A methionine near the C-terminus of the target, a bacterial CsoR family transcriptional regulator, lies in a helical face of isoleucine, leucine and valine side chains bordered by glutamates and lysines. A 94-residue minibinder is modeled against this face through its second and third helices and the loop between them. The structures are computed, and every verdict on binding is a prediction drawn from the modeled interface, not a measurement.

Target sequence: MEDNEYICHIDSAHHDDKFKKEMKNRLNRIEGQVRGINRMIQEDIYCDDILNQMAAIQSALISAGEILLEAHIKSCIVEQIKHGKVEAVDELMQTIKKMIR

Starting binder sequence: GEFKTFEEFEEALEEAERELREHPEEYPGSAEAELELTIAKSGYKMARRLVRIAKRAFEESGEEENEEEFLEELERKIVNLLFRKFGILKKFKQ

Computed backbone of the complex, before any changes:
Amino acid sequence: MEDNEYICHIDSAHHDDKFKKEMKNRLNRIEGQVRGINRMIQEDIYCDDILNQMAAIQSALISAGEILLEAHIKSCIVEQIKHGKVEAVDELMQTIKKMIR
Amino acid sequence: GEFKTFEEFEEALEEAERELREHPEEYPGSAEAELELTIAKSGYKMARRLVRIAKRAFEESGEEENEEEFLEELERKIVNLLFRKFGILKKFKQ
Repeated sequence: MEDNEYICHIDSAHHDDKFKKEMKNRLNRIEGQVRGINRMIQEDIYCDDILNQMAAIQSALISAGEILLEAHIKSCIVEQIKHGKVEAVDELMQTIKKMIR
Repeated sequence: GEFKTFEEFEEALEEAERELREHPEEYPGSAEAELELTIAKSGYKMARRLVRIAKRAFEESGEEENEEEFLEELERKIVNLLFRKFGILKKFKQ
């Protein structure tokens, strides 16, 4: 296993139970908030209240993405750099491009 | 443009704000220019946050070999991305 240079996260990301629980909780809250937006629209709730709720959802999803990015760097990018893989910066940049609107 | 640091991007933003305030006649689409600067500031803050996350991840991993070189290259690429993506006033000047 340690001798395989392709194992960065091919088999799986190894995340401990604390990480999985935190992500589950965050994503469950976000799912509920999104369902709430649909109800607010169907009930003709004031648009400013809906937009404020959408902003909260966006912030929550960005925060979840930041947690996942940190885990990715620790588990994959660091390993690529340890093995002299010069394209590690470019791979991280592809992800960052998607996070910066 | 070859930029290497967040400081250089921030200085460009400040110069652009000053120019728009002091020479509005050179920017016929000034409302659009103000929006572009606001969006660029938001992108800048997010970019700074992402680099901070990367730095923290490296520090917590205990990996110190090549960390400084990696983070310098990451910052340079991100700063160049910001200039390409946001265009700070270039398309609004006469």

Each round mutates the working design, the best binder so far, and is compared with it. Residues belong to the binder unless identified as the target's.

Round 1 combines G43S in helix 2 with E63Y in the loop and is predicted to be harmless. The tyrosine keeps the glutamate's contacts with target V78 and K82 and adds target I81, while the serine only grazes target I100 and R101. Losses elsewhere, including that of F70 against target I77, may offset the gain. Neither mutation is kept.

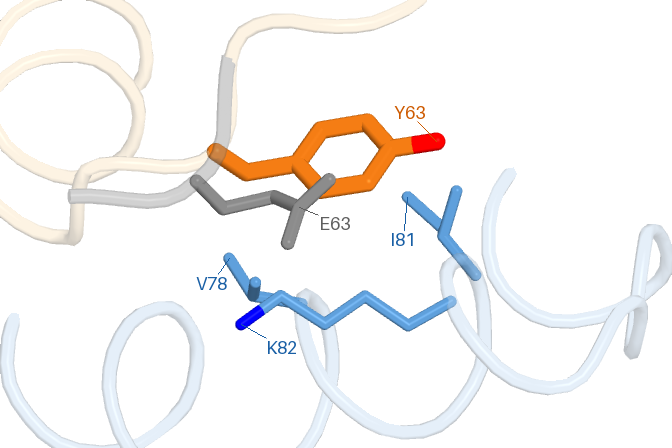
E63Y beside target V78, I81 and K82, with the old side chain gray, the new one orange and target residues blue. The close-ups each come from a single predicted structure, whose polar contacts are dashed; only those that persist from model to model count as bonds in the text.

In round 2, R56M and S61E in helix 2 are predicted to be harmful. Methionine gives up the arginine's salt bridge to target E70 and finds no lasting partner. E61 retains target V78 and reaches target K74, but forms no salt bridge. The lost charge pair is a plausible cause, although the mutations are not separated.

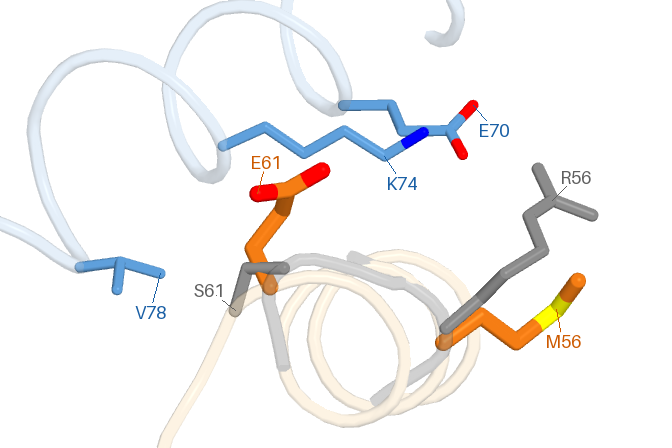
S61E and R56M near target E70, K74 and V78.

Round 3 brings L37I and M46R to helix 2, a pair predicted to be harmless but not adopted. Position 37 has no stable target contact in either form. Arginine rests against target I100 as methionine does, presumably through the nonpolar stem of its side chain.

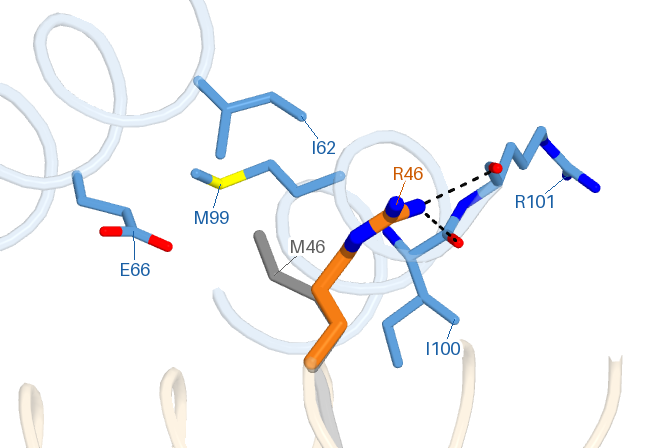
M46R with target I62, E66, M99, I100 and R101.

For round 4, K77E and L81P in helix 3, the prediction is severe harm, and the binder can no longer be placed reliably. K77 ordinarily pairs with target D90 and lies against target V89 and M93, while L81 covers target M93 and K97. Glutamate could repel the aspartate, and proline could break the helix.

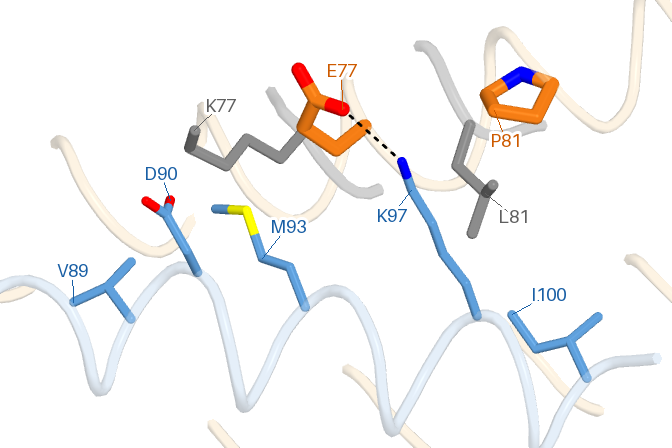
K77E and L81P facing target V89, D90, M93 and K97.

Round 5 joins R56W in helix 2 to F70M in helix 3 and is predicted to be very harmful, leaving the binding geometry uncertain. Tryptophan cannot replace the salt bridge to target E70, and flexible methionine may fill the space among target I77, I81, V89 and L92 less well than a phenyl ring. Either could be responsible.

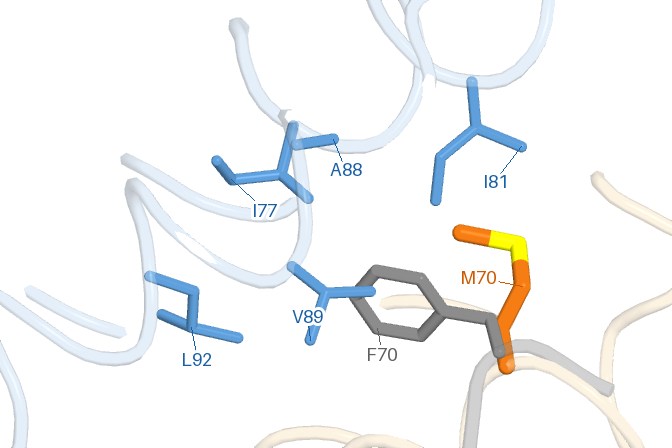
F70M laid onto the earlier design's pose, among target I77, I81, V89 and L92.

V51Q, in round 6, is predicted to be harmless. Neither valine nor glutamine engages the target steadily from this helix 2 position, which probably explains the tolerance. The working design stays unchanged.

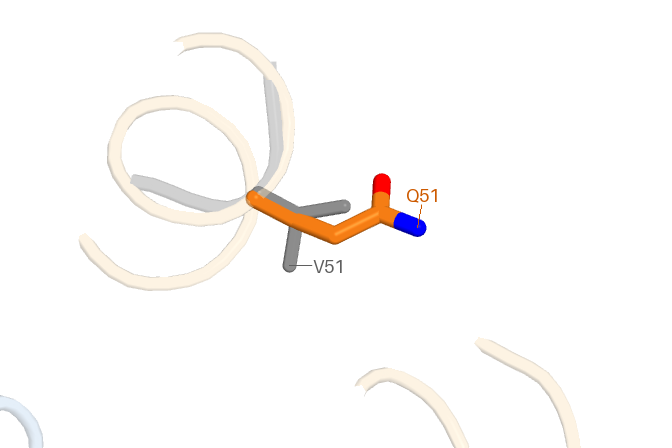
V51Q, with no target residue near enough to be drawn.

Round 7 tests I53T in helix 2 with K85F in helix 3, and the pair is predicted to be strongly harmful. No dependable complex emerges. In the working design, I53 lies across target E66 and E70, and K85 meets target R101. Threonine offers less nonpolar surface, and phenylalanine puts a rigid ring at a polar edge, but their shares of the harm are unknown.

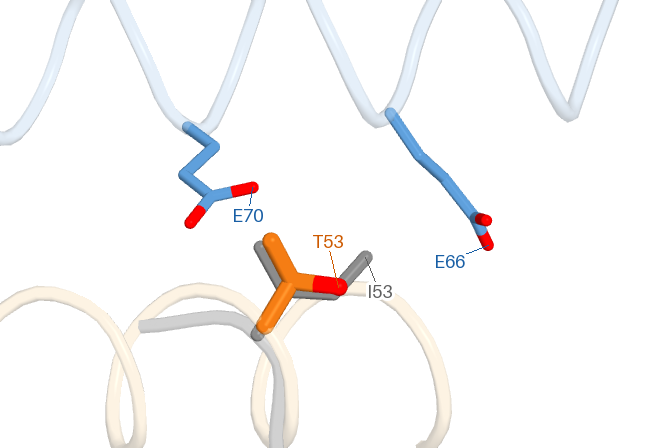
I53T next to target E66 and E70.

Round 8 makes K85G alone, which is also predicted to be very harmful and yields no trustworthy placement. Glycine removes the side chain that meets target R101 and favors helices poorly, so the cause may be lost contact, a loosened helix 3, or both.

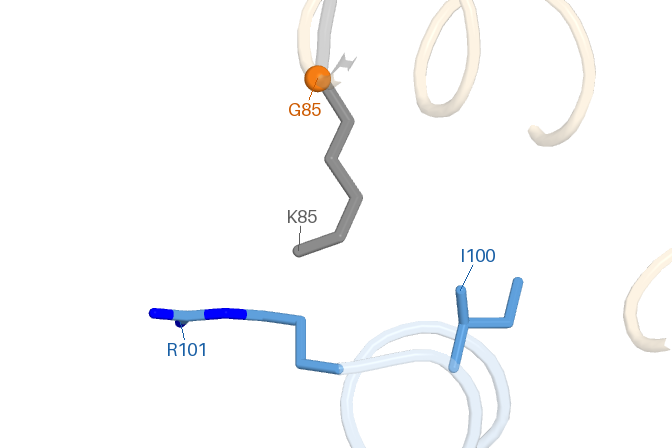
K85G beside target I100 and R101.

In round 9, the helix 2 mutations A47M and R56Q are predicted to be harmful, with the binder's position in doubt. A47 only brushes target I100, and methionine might crowd that spot. Glutamine removes the charge that pairs with target E70, a loss common to all three R56 substitutions, though each comes with a second mutation.

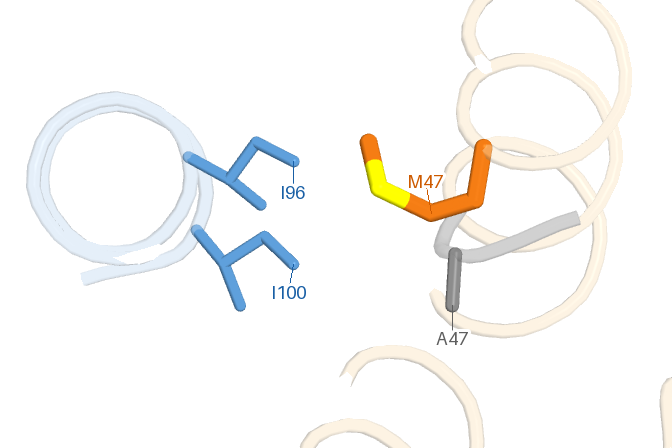
A47M near target I96 and I100.

Harm is also predicted for F70Y in round 10. The tyrosine holds target I81 and V89 but loses target I77 and L92, and nearby E73 slips from target V89. The added hydroxyl probably suits this nonpolar pocket poorly, since burying it without a hydrogen bond partner is costly.

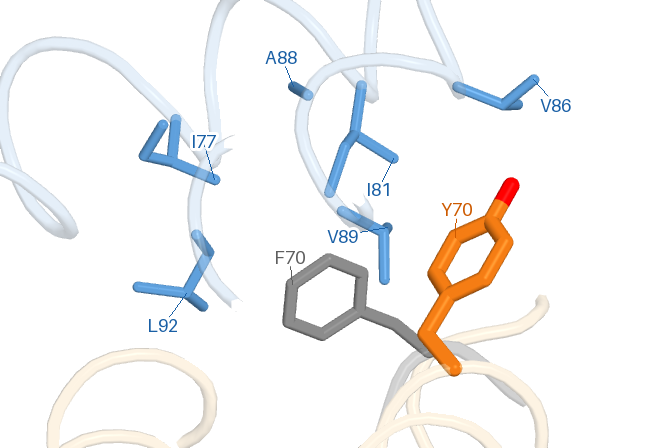
F70Y among target I77, I81, V89 and L92.

Round 11 pairs I53K in helix 2 with L74I in helix 3 and is predicted to be severely harmful, with no reliable arrangement of the chains. Lysine replaces a compact nonpolar contact with target E66 and E70. Isoleucine branches closer to the backbone than leucine and may fit less well against target L92 and M93.

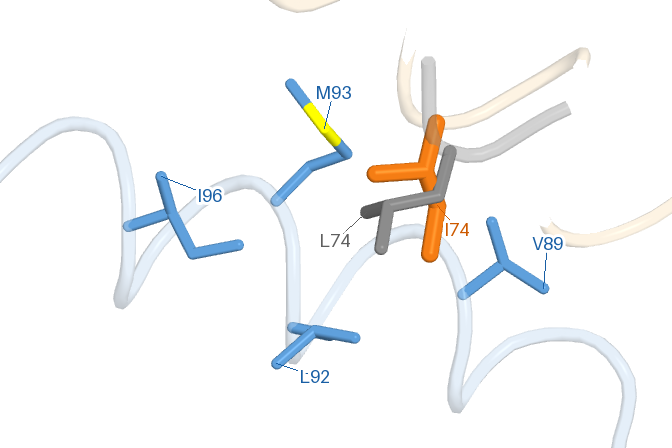
L74I opposite target V89, L92, M93 and I96.

L74F, the sole mutation of round 12, is predicted to be harmful. The ring keeps the leucine's contacts with target L92 and M93 and adds target I96, so the contacts do not explain the result. The space may simply suit the shape of leucine better.

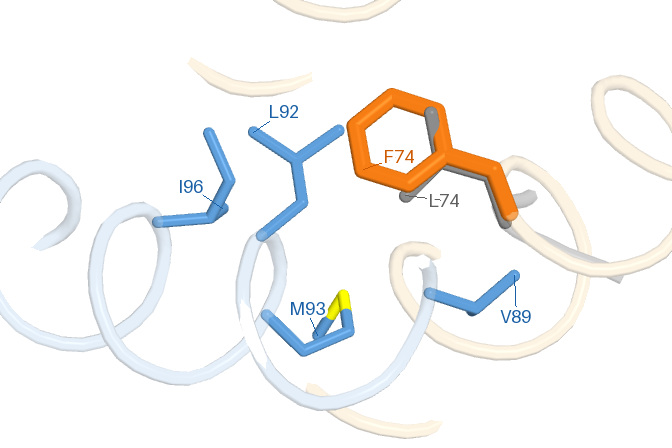
L74F with target V89, L92, M93 and I96.

Round 13 introduces A57G in helix 2 and is predicted to be helpful. Alanine presses on target I73 and K74, whereas glycine hardly reaches them. Its neighbors gain instead: I53 meets target L69, A54 target I73, and S61 target K74. Removing the methyl group may let the helix settle closer, outweighing losses that include the salt bridge from E60 to target K74. A57G enters the working design.

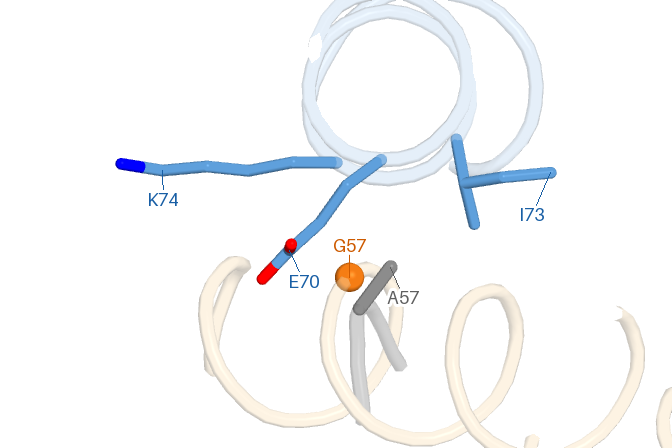
A57G across from target E70, I73 and K74.

In round 14, E60A in helix 2 and E63Y in the loop are together predicted to be helpful, and both are kept. Alanine still touches target K74 but removes a negative charge close to target E70. Tyrosine retains target V78 and K82, while F70 regains target I77 and L74 reaches target V89. Relief of repulsion is a reasonable inference, although neither mutation is tested alone.

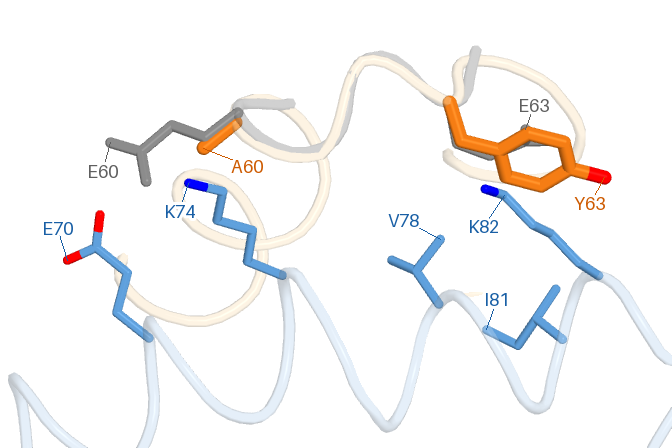
E63Y and E60A near target E70, K74, V78 and K82.

Round 15 tries I53K by itself, and the change is predicted to be harmful. Lysine forms a salt bridge with target E70 but gives up target L69, which L50 now contacts, and F86 loses target I100. Nonpolar packing at position 53 seems to be worth more than another charge pair, consistent with the earlier variants carrying threonine or lysine there.

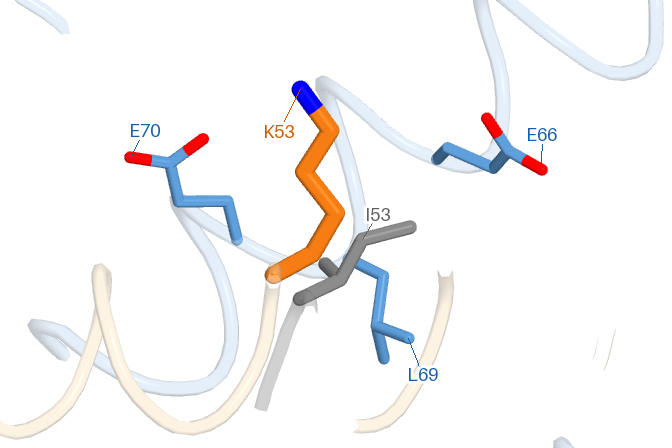
I53K beside target E66, L69 and E70.

The helix 2 mutations of round 16, I39Q and G43S, are predicted to be helpful and are carried forward. Position 39 makes no persistent target contact before or after, and serine, like glycine, just skims target I100. No new contact accounts for the gain. An effect on the binder's own helix is possible.

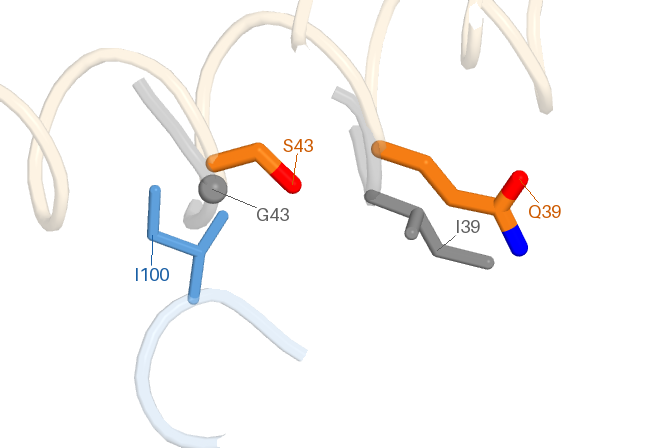
G43S and I39Q with target I100.

Round 17 applies G57A and S61N to helix 2, a combination predicted to be strongly harmful. The restored alanine again meets target I73 and K74, while I53 loses target L69 and A54 loses target I73. Asparagine keeps target V78 but not target K74. This reverses the contact gains of round 13 and suggests that bulk here props the helices apart, though both mutations may contribute.

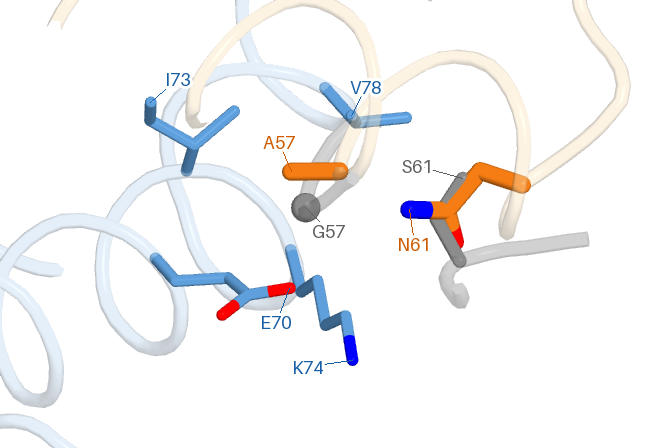
G57A and S61N facing target E70, I73, K74 and V78.

In round 18, K77Y in helix 3 is predicted to be harmful. Tyrosine stays against target M93 but trades the salt bridge with target D90 for a hydrogen bond to target Q94, and packing shifts around target I73 and I81. The neutral bond appears not to replace the charge pair, which the K77E variant also lacks.

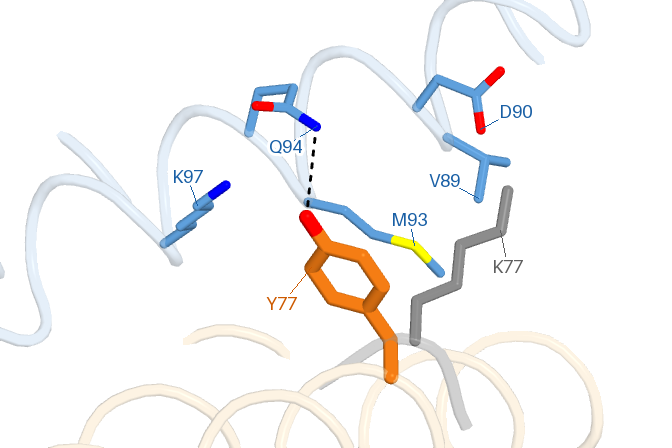
K77Y near target D90, M93 and Q94.

The best design overall is that of round 16. It carries I39Q, G43S, A57G, E60A and E63Y, has a confidently modeled interface, and is predicted to bind far better than the starting design.

Final binder sequence: GEFKTFEEFEEALEEAERELREHPEEYPGSAEAELELTQAKSSYKMARRLVRIAKRGFEASGYEENEEEFLEELERKIVNLLFRKFGILKKFKQ

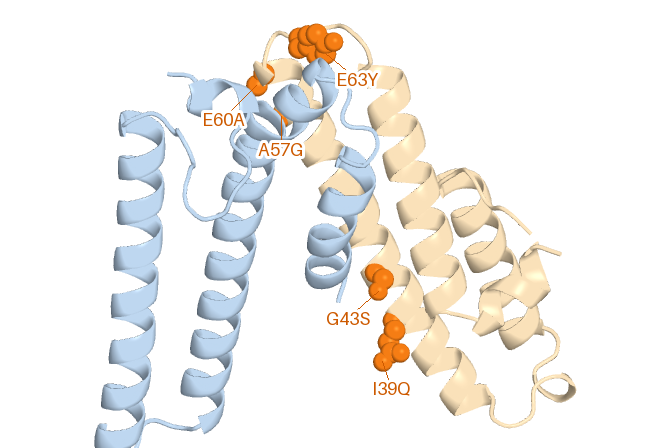
The whole final complex, with the target pale blue, the binder pale orange and side chains that differ from the start as orange spheres.

The predictions favor a nonpolar core with matched charges at its rim. On helix 3, they prefer phenylalanine at 70 among target I73, I77, I81, V89 and L92, and leucine at 74. The unmutated I78 and L81 cover target M93. On helix 2, L50 covers target I96, M99 and I100, and isoleucine is preferred at 53, beside target L69. Positive side chains at 49, 56 and 77 pair with target E66, E70 and D90, respectively. Where helix 2 passes target I73 and K74, the favored design has small residues: G57, A60 and S61. The predictions argue against bulk in that stretch, an acid near target E70, loss of the salt bridges at 56 and 77, a hydroxyl on the ring at 70, an aromatic ring at 74, and helix-weakening residues at 81 or 85.